# Tuning an antibody against an EndoU domain protein

The target is an EndoU domain-containing protein from Pseudomonadota, possibly just one domain of it.

Target sequence: MVHEVGDIATSPSTKWYAQTGTGGVYTSKGDPAKWVAYEVRDGVRMRVVYQPATGKVITAFPDNAPIPPYKPIK

Starting antibody Fv: VH: EVQLVESGGGLVQPGGSLRLSCAASGFTFSRYFMHWVRQATGKGLEWVSGIQLPNVTLYPDSVKGRFTISRENAKNSLYLQMNSLRAGDTAVYYCARISLFVFFDFYGMDVWGQGTTVTVSS VL: DIQMTQSPSTLSASVGDRVTITCRASQSVGSYLAWYQQKPGKAPKLLIYKASNLQSGVPSRFSGSGSGTEFTLTISSLQPDDFATYYCKQDDKRITFGQGTKVEIK

A model of the two together, with the target as the first chain:
């Protein structure tokens, strides 16, 4: 679990989506934006919320719920 | 051994440009955030730029638009392109590795290079 | 940007003294605070990360405490190797260093 979250957060292949803001590193209010990823590791889909401006992982857990229509980050 | 070595410092006129390099060895460079920190003679430390994963670049207002951080992971190299240089940019420039190995929390700048000196003078 | 203010700016102390350096942030930084030691002509060295965690290889006489806006670095029994300048740094929102505290021999 901890190793899988670290790999997701640091991997260049991770597909990030905007949880807050419009895809930037900061929201329009100037707060660190939250990016979210759903990536499979060892057969388990992990939800990881990350702040690129600070390098913090906010939450991480297995999550098979329907994925909200988040905007992709390029 | 884990090592960072800066190069590319020198004397440059105001309005000029300079490109700094930082060579990394002894660790998996592509897995770490990298930052530049500068220090003018007799002064404190000032953060100048960061490059975080995946390819997120950060700048304070004092250098935004003039400095560009980049990296070449295949060459274990970090760069700082400095344009429109001013006398206030005169400093020793350090590259630093961010301790991200325990990825839930930011641990600080755990490896620093020796620094390279930039002098902006008429 | 978050302003980081250290006190005192200069501190004179003797070997064996207990030394305390304070760092205050203009707004809360949670526990995202680190301490660095720097000697003349050298790069800074990480001492404490995330307010209170001792970096590997740093002597146990160094300790950190605090959260939010007020933080302290303590040297329980000052040694000759500890005469240096000390900086706090926040990394909760961008990165800001304090102005430094020089610890000098009395």
């Amino acid at each position: 679990m901890v190793h899988e979250v670290g790999d997701i957060a640091t991997s260049p292949s991770t597909k990030w989506y905007a949880q807050t803001g419009t895809g930037g590193v900061y929201t329009s209010k100037g707060d660190p934006a939250k990016w979210v990823a759903y990536e499979v590791r060892d057969g388990v889909r992990m939800r990881v919320v990350y702040q690129p401006a600070t390098g913090k992982v906010i939450t991480a857990f297995p999550d098979n719920a329907p994925i909200p229509p988040y905007k992709p980050i390029k | 051994e884990v090592q960072l070595v800066e190069s590319g410092g020198g004397l440059v006129q105001p309005g000029g440009s300079l490109r700094l390099s930082c060579a990394a060895s002894g660790f998996t460079f592509s897995r770490y955030f990298m930052h530049w920190v500068r220090q003018a003679t007799g002064k404190g430390l000032e953060w100048v730029s960061g490059i975080q994963l995946p390819n997120v670049t950060l700048y304070p207002d004092s250098v935004k638009g003039r400095f560009t951080i980049s990296r070449e992971n295949a060459k274990n190299s970090l760069y700082l392109q400095m344009n429109s240089l001013r006398a206030g940019d005169t400093a020793v420039y350090y590259c630093a590795r961010i301790s991200l190995f325990v990825f839930f929390d930011f641990y600080g700048m755990d490896v620093w290079g020796q620094g390279t000196t930039v002098t902006v003078s008429s | 940007d978050i302003q980081m203010t250290q006190s005192p700016s200069t501190l004179s102390a003797s070997v064996g003294d207990r030394v305390t350096i304070t760092c205050r942030a203009s707004q809360s930084v949670g526990s995202y605070l680190a301490w660095y030691q720097q000697k003349p002509g050298k790069a800074p060295k990480l001492l404490i990360y995330k307010a209170s965690n001792l970096q590997s290889g740093v002597p146990s006489r160094f300790s950190g405490s605090g959260s939010g806006t007020e933080f302290t670095l303590t040297i329980s029994s000052l040694q000759p190797d500890d005469f240096a300048t000390y900086y706090c740094k926040q990394d909760d929102k961008r990165i800001t260093f304090g102005q430094g505290t020089k610890v000098e021999i009395k």

Residues are numbered sequentially along each chain, and those marked heavy or light belong to the antibody. Every structure and binding change here is computed, not measured.

At the start, heavy CDR-H2 lies across target Trp35, Tyr50 and the Pro52–Ala53 loop. Heavy Arg31 and Phe103 meet the target's N-terminal helix, while light Tyr32 and Asp92 meet target Lys56. Each mutant is built on and compared with the incumbent, the best design so far.

## 1. Heavy Phe33 to Glu

Does this CDR-H1 mutation sacrifice binding strength?

Prediction: Yes, strength is sacrificed. The ring rests on target Tyr50 and Gly55, and the mutant has no dependable placement. A negative charge may be costly against this uncharged patch.

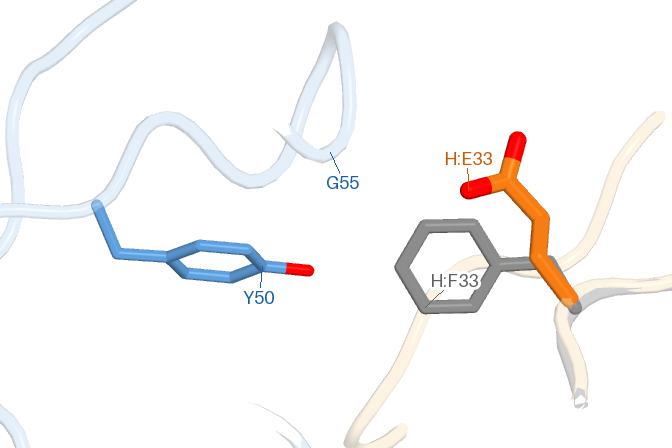
Heavy Phe33 to Glu, overlaid on the earlier pose near target Tyr50 and Gly55, with the old side chain gray, the new one orange and target residues blue. The close-ups each come from a single predicted structure, whose polar contacts are dashed; the text goes by what most predictions agree on, which may be fewer bonds.

## 2. Light Tyr32 to Trp

How would you rate this CDR-L1 mutation?

Prediction: Neutral, most likely. Either ring lies against target Lys56, so the extra aromatic surface seems to add little. Tyr stays.

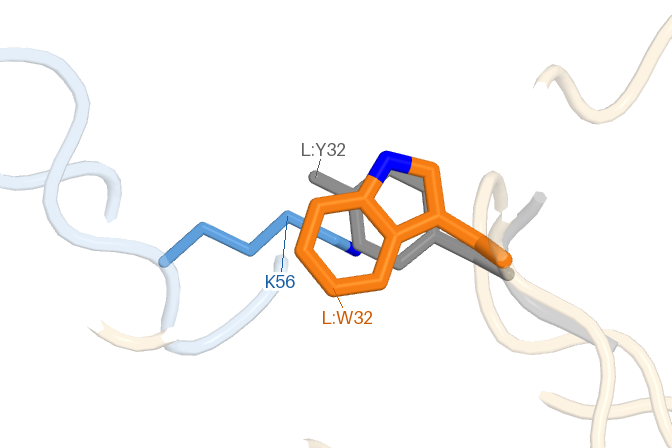
Light Tyr32 to Trp beside target Lys56.

## 3. Heavy Leu58 to Asn

What does this CDR-H2 mutation do to affinity?

Prediction: It reduces it. Leu covers target Ala53, whereas the Asn mutant cannot be positioned reliably. A polar amide is probably a poor partner for alanine's methyl group.

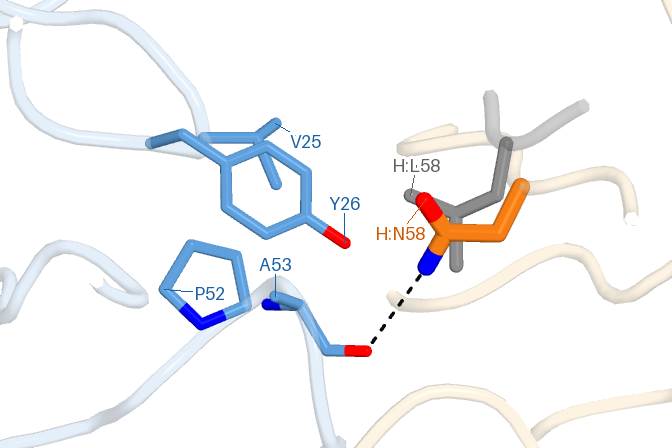
Heavy Leu58 to Asn near target Val25, Tyr26, Pro52 and Ala53.

## 4. Heavy Phe103 to Ile, light Arg94 to Tyr

With these CDR-H3 and CDR-L3 mutations, would binding get stronger?

Prediction: No, it would weaken. Heavy Phe103 sits on target Val2 and Val5 in the helix, and light Arg94 grazes target Tyr26. The mutant's pose is uncertain, and neither mutation can be singled out.

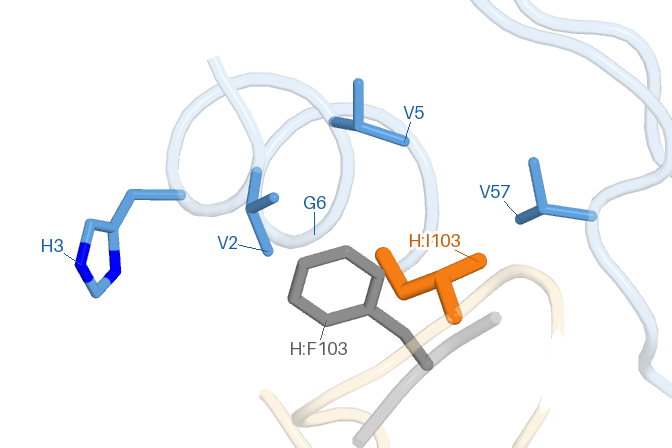
Heavy Phe103 to Ile near target Val2, His3, Val5, Gly6 and Val57.

## 5. Heavy Val56 to Phe

Does a larger CDR-H2 side chain here cost binding strength?

Prediction: Yes, it does. Val nestles among target Val25, Trp35 and Pro52, and with Phe no convincing pose emerges. The ring may be too bulky for this hydrophobic spot.

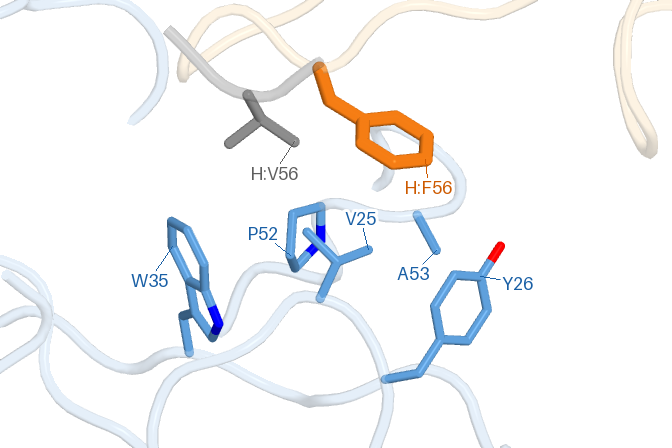
Heavy Val56 to Phe among target Val25, Tyr26, Trp35, Pro52 and Ala53.

## 6. Heavy Asn55 to Pro and Phe106 to Gly, light Arg94 to His

How does this trio rate for binding?

Prediction: Harmful, most likely. Neither heavy residue has a lasting target contact, and light Arg94 only brushes target Tyr26, so contacts explain little. The mutant's placement is unclear; Pro and Gly may disturb the shapes of CDR-H2 and CDR-H3.

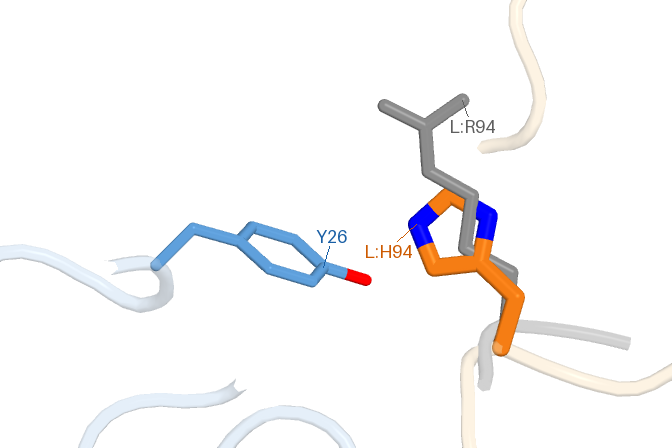
Light Arg94 to His near target Tyr26.

## 7. Heavy Gln52 to His

What happens to affinity with this CDR-H2 mutation?

Prediction: It rises. Gln hydrogen-bonds to the backbone of target Pro52 and Ala53. His keeps the Pro52 bond, gives up the other and leans on target Thr54. A ring that both bonds and packs seems to suit this loop, and the mutant becomes the incumbent.

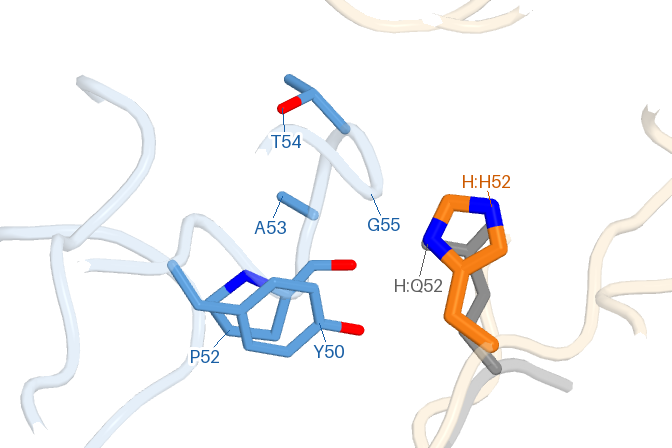
Heavy Gln52 to His near target Tyr50, Pro52, Ala53, Thr54 and Gly55.

## 8. Heavy Ser30 to Asn and Asp105 to Asn

Would these CDR-H1 and CDR-H3 mutations strengthen binding?

Prediction: Yes, they would. Neither original residue holds a steady contact. Heavy Asn30 skims target Thr10, while heavy Asn105 lies against target Lys56 and bonds to the backbone of Val57, plausibly because an amide can donate hydrogen bonds where a carboxylate cannot.

Heavy Tyr107 also gains packing and a backbone bond at target Gly55, and light Asp91 a backbone-mediated bond with target Lys56. The credit belongs to the pair, and both carry forward.

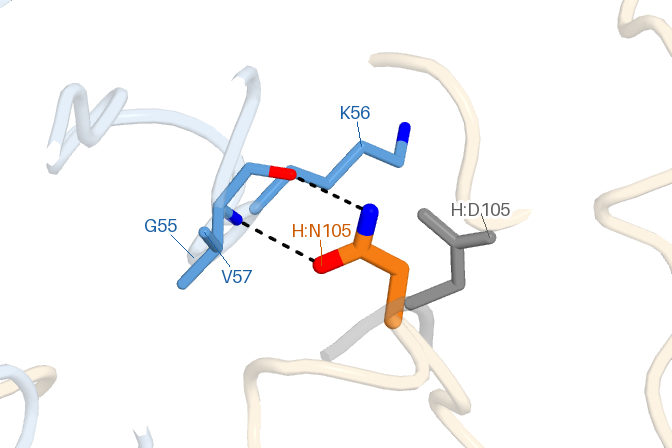
Heavy Asp105 to Asn beside target Gly55, Lys56 and Val57.

## 9. Heavy Leu53 to Phe

Is binding strength sacrificed by this CDR-H2 mutation?

Prediction: No, strength improves. Both residues press on target Thr10 and bond through their backbone to target Tyr50. Heavy Arg31 loses its salt bridge to target Asp7, and heavy Asn105 and Tyr107 lose their bonds to the target backbone. The contacts leave the gain unexplained, though the ring may fill the space better. Phe joins the incumbent.

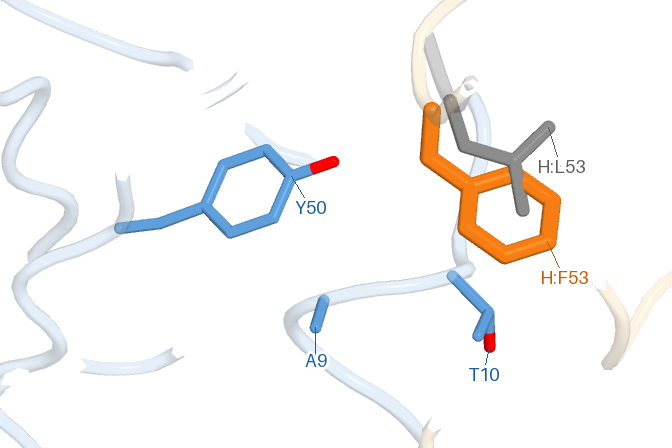
Heavy Leu53 to Phe near target Ala9, Thr10 and Tyr50.

## 10. Heavy Arg31 to Tyr, Leu58 to Lys and Leu100 to Lys

How would you rate these mutations across the heavy CDRs?

Prediction: Very harmful, most likely. In the incumbent, heavy Arg31 bonds to and rests on target Thr10, while heavy Leu58 and Leu100 cover target Ala53 and Ala9. The mutant has no trustworthy pose. Charges against alanines may contribute, but the causes cannot be separated.

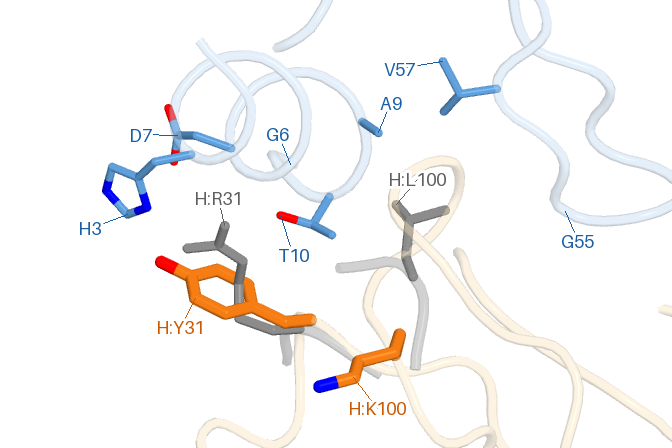
Heavy Arg31 to Tyr and Leu100 to Lys, overlaid on the earlier pose near target Gly6, Asp7, Ala9 and Thr10.

## 11. Heavy Phe106 to Tyr

What does adding this hydroxyl in CDR-H3 do to affinity?

Prediction: It leaves it about the same. Phe now lies on target Gly55, while Tyr keeps no steady contact, suggesting that this packing matters little. Phe stays.

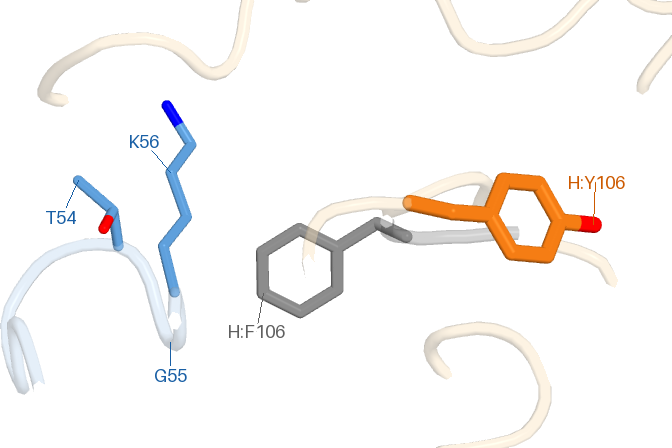
Heavy Phe106 to Tyr near target Thr54, Gly55 and Lys56.

## 12. Heavy Phe33 to Asn, Leu100 to Asn and Phe103 to Glu

With these polar replacements, would binding get stronger?

Prediction: Yes, it would. Heavy position 33 loosens to a graze of target Tyr50 and Gly55, position 100 leaves target Ala9 to brush Gly55, and position 103 lets go of target Val2. Heavy Arg31, Pro54 and Val56 also lose packing on target Thr10, Trp16 and Trp35, respectively.

In exchange, heavy His52 packs against target Gly55 and bonds to its backbone, and light Asp91 regains its bond with target Lys56. The loops may settle better overall, though no single mutation earns the credit. All three enter the incumbent.

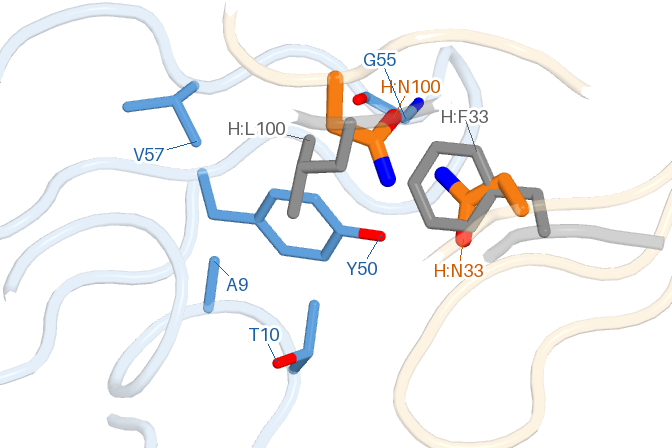
Heavy Phe33 to Asn and Leu100 to Asn near target Ala9, Tyr50 and Gly55.

## 13. Light Tyr32 to Pro

Does removing this aromatic ring sacrifice binding strength?

Prediction: No, strength is roughly preserved. Pro scarcely reaches target Lys56, and light Asp91 loses its bond there. Together with the Trp result, this suggests a tolerant position. Tyr remains.

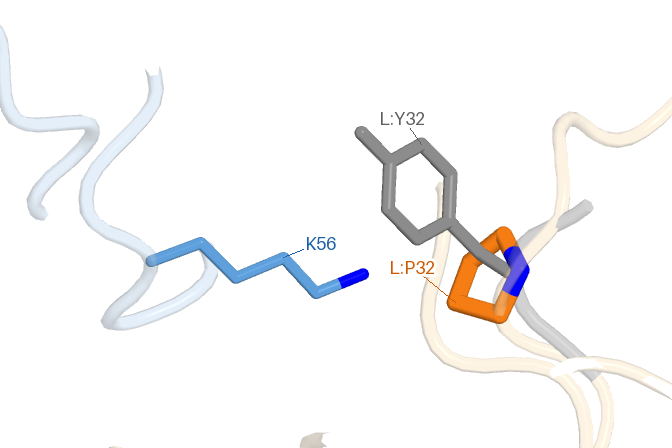
Light Tyr32 to Pro beside target Lys56.

## 14. Heavy Arg31 to Glu, light Asp91 to Asn and Asp92 to Glu

How do these CDR-H1 and CDR-L3 mutations rate?

Prediction: Harmful, most likely. Light Glu92 turns a faint contact with target Lys56 into a salt bridge, light Asn91 keeps the backbone bond, and light Lys93 gains a bond to the backbone of target Gly30. Heavy Arg31, however, skims target His3, Gly6, Asp7 and Thr10, while Glu reaches only Thr10. Repulsion from target Asp7 may outweigh the gains, though that mutation is not tested alone.

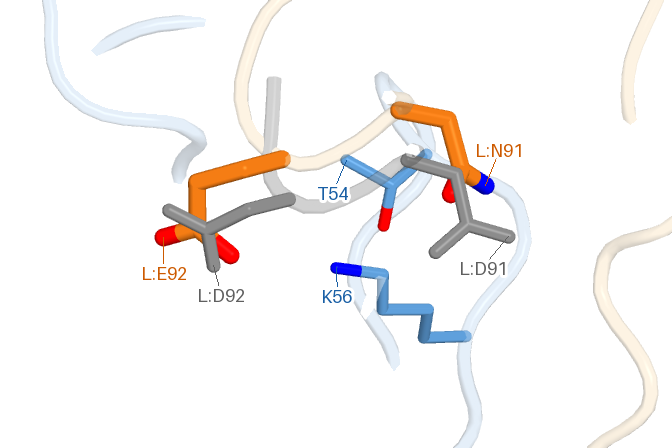
Light Asp91 to Asn and Asp92 to Glu near target Thr54 and Lys56.

## 15. Heavy Phe53 to Asn and Leu58 to Gln

What do these CDR-H2 mutations do to affinity?

Prediction: They reduce it sharply. Heavy Asn53 retains the contacts with target Thr10 and Tyr50, and heavy Gln58 trades packing on target Ala53 for a bond to its backbone. Lost hydrophobic surface is a plausible cause, consistent with the single mutations at both positions.

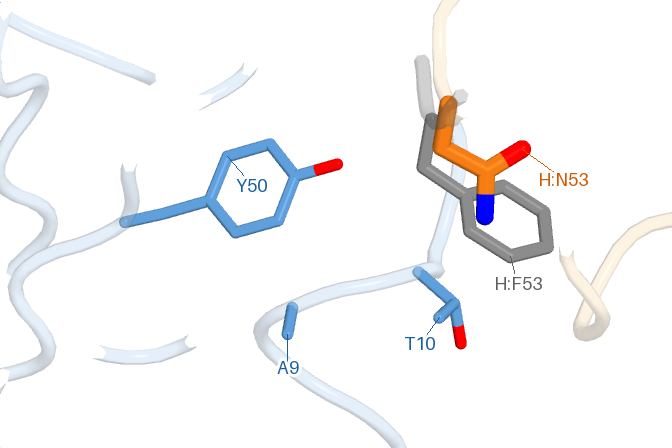
Heavy Phe53 to Asn near target Ala9, Thr10 and Tyr50.

## What this target wants

The best design is mutant 12, predicted to bind far better than the start, with a confidently modelled interface. Its heavy chain carries Asn30, Asn33, His52, Phe53, Asn100, Glu103 and Asn105, and its light chain is unchanged.

Final sequence: VH: EVQLVESGGGLVQPGGSLRLSCAASGFTFNRYNMHWVRQATGKGLEWVSGIHFPNVTLYPDSVKGRFTISRENAKNSLYLQMNSLRAGDTAVYYCARISNFVEFNFYGMDVWGQGTTVTVSS VL: DIQMTQSPSTLSASVGDRVTITCRASQSVGSYLAWYQQKPGKAPKLLIYKASNLQSGVPSRFSGSGSGTEFTLTISSLQPDDFATYYCKQDDKRITFGQGTKVEIK

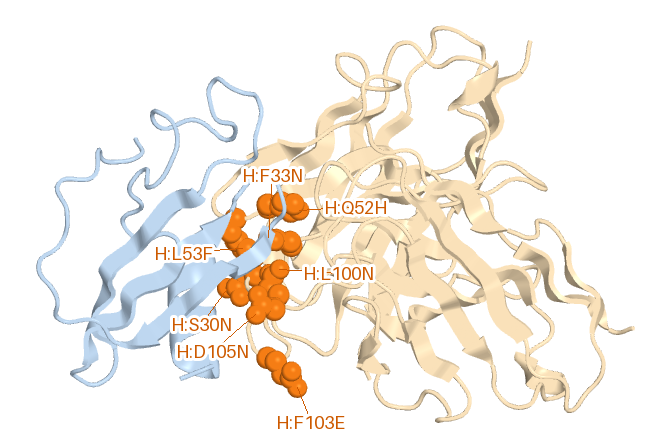
The final complex, with the target pale blue, the binder pale orange and side chains that differ from the start as orange spheres.

The predictions favor a largely hydrophobic CDR-H2: heavy Phe53 on target Thr10, compact heavy Val56 on target Val25 and Pro52, and heavy Leu58 on target Ala53. Beside them, heavy His52 supplies packing and hydrogen bonds to the backbone of target Pro52 and Gly55.

Other modelled contacts come from residues never varied. Heavy Pro54 meets target Trp35, heavy Phe101 and Phe104 cover the helix, and heavy Tyr107 engages target Lys56 and Val57. Light Tyr32 and Asp91 also meet target Lys56, although position 32 tolerates Trp or Pro.

The predictions disfavor Glu at heavy 33, Phe at heavy 56 and polar residues at heavy 58, and, less certainly, Asn at heavy 53 or Glu at heavy 31. They accept polar residues at heavy 33, 100 and 103 as a set, and show that an added salt bridge or hydrogen bond need not mean a better design.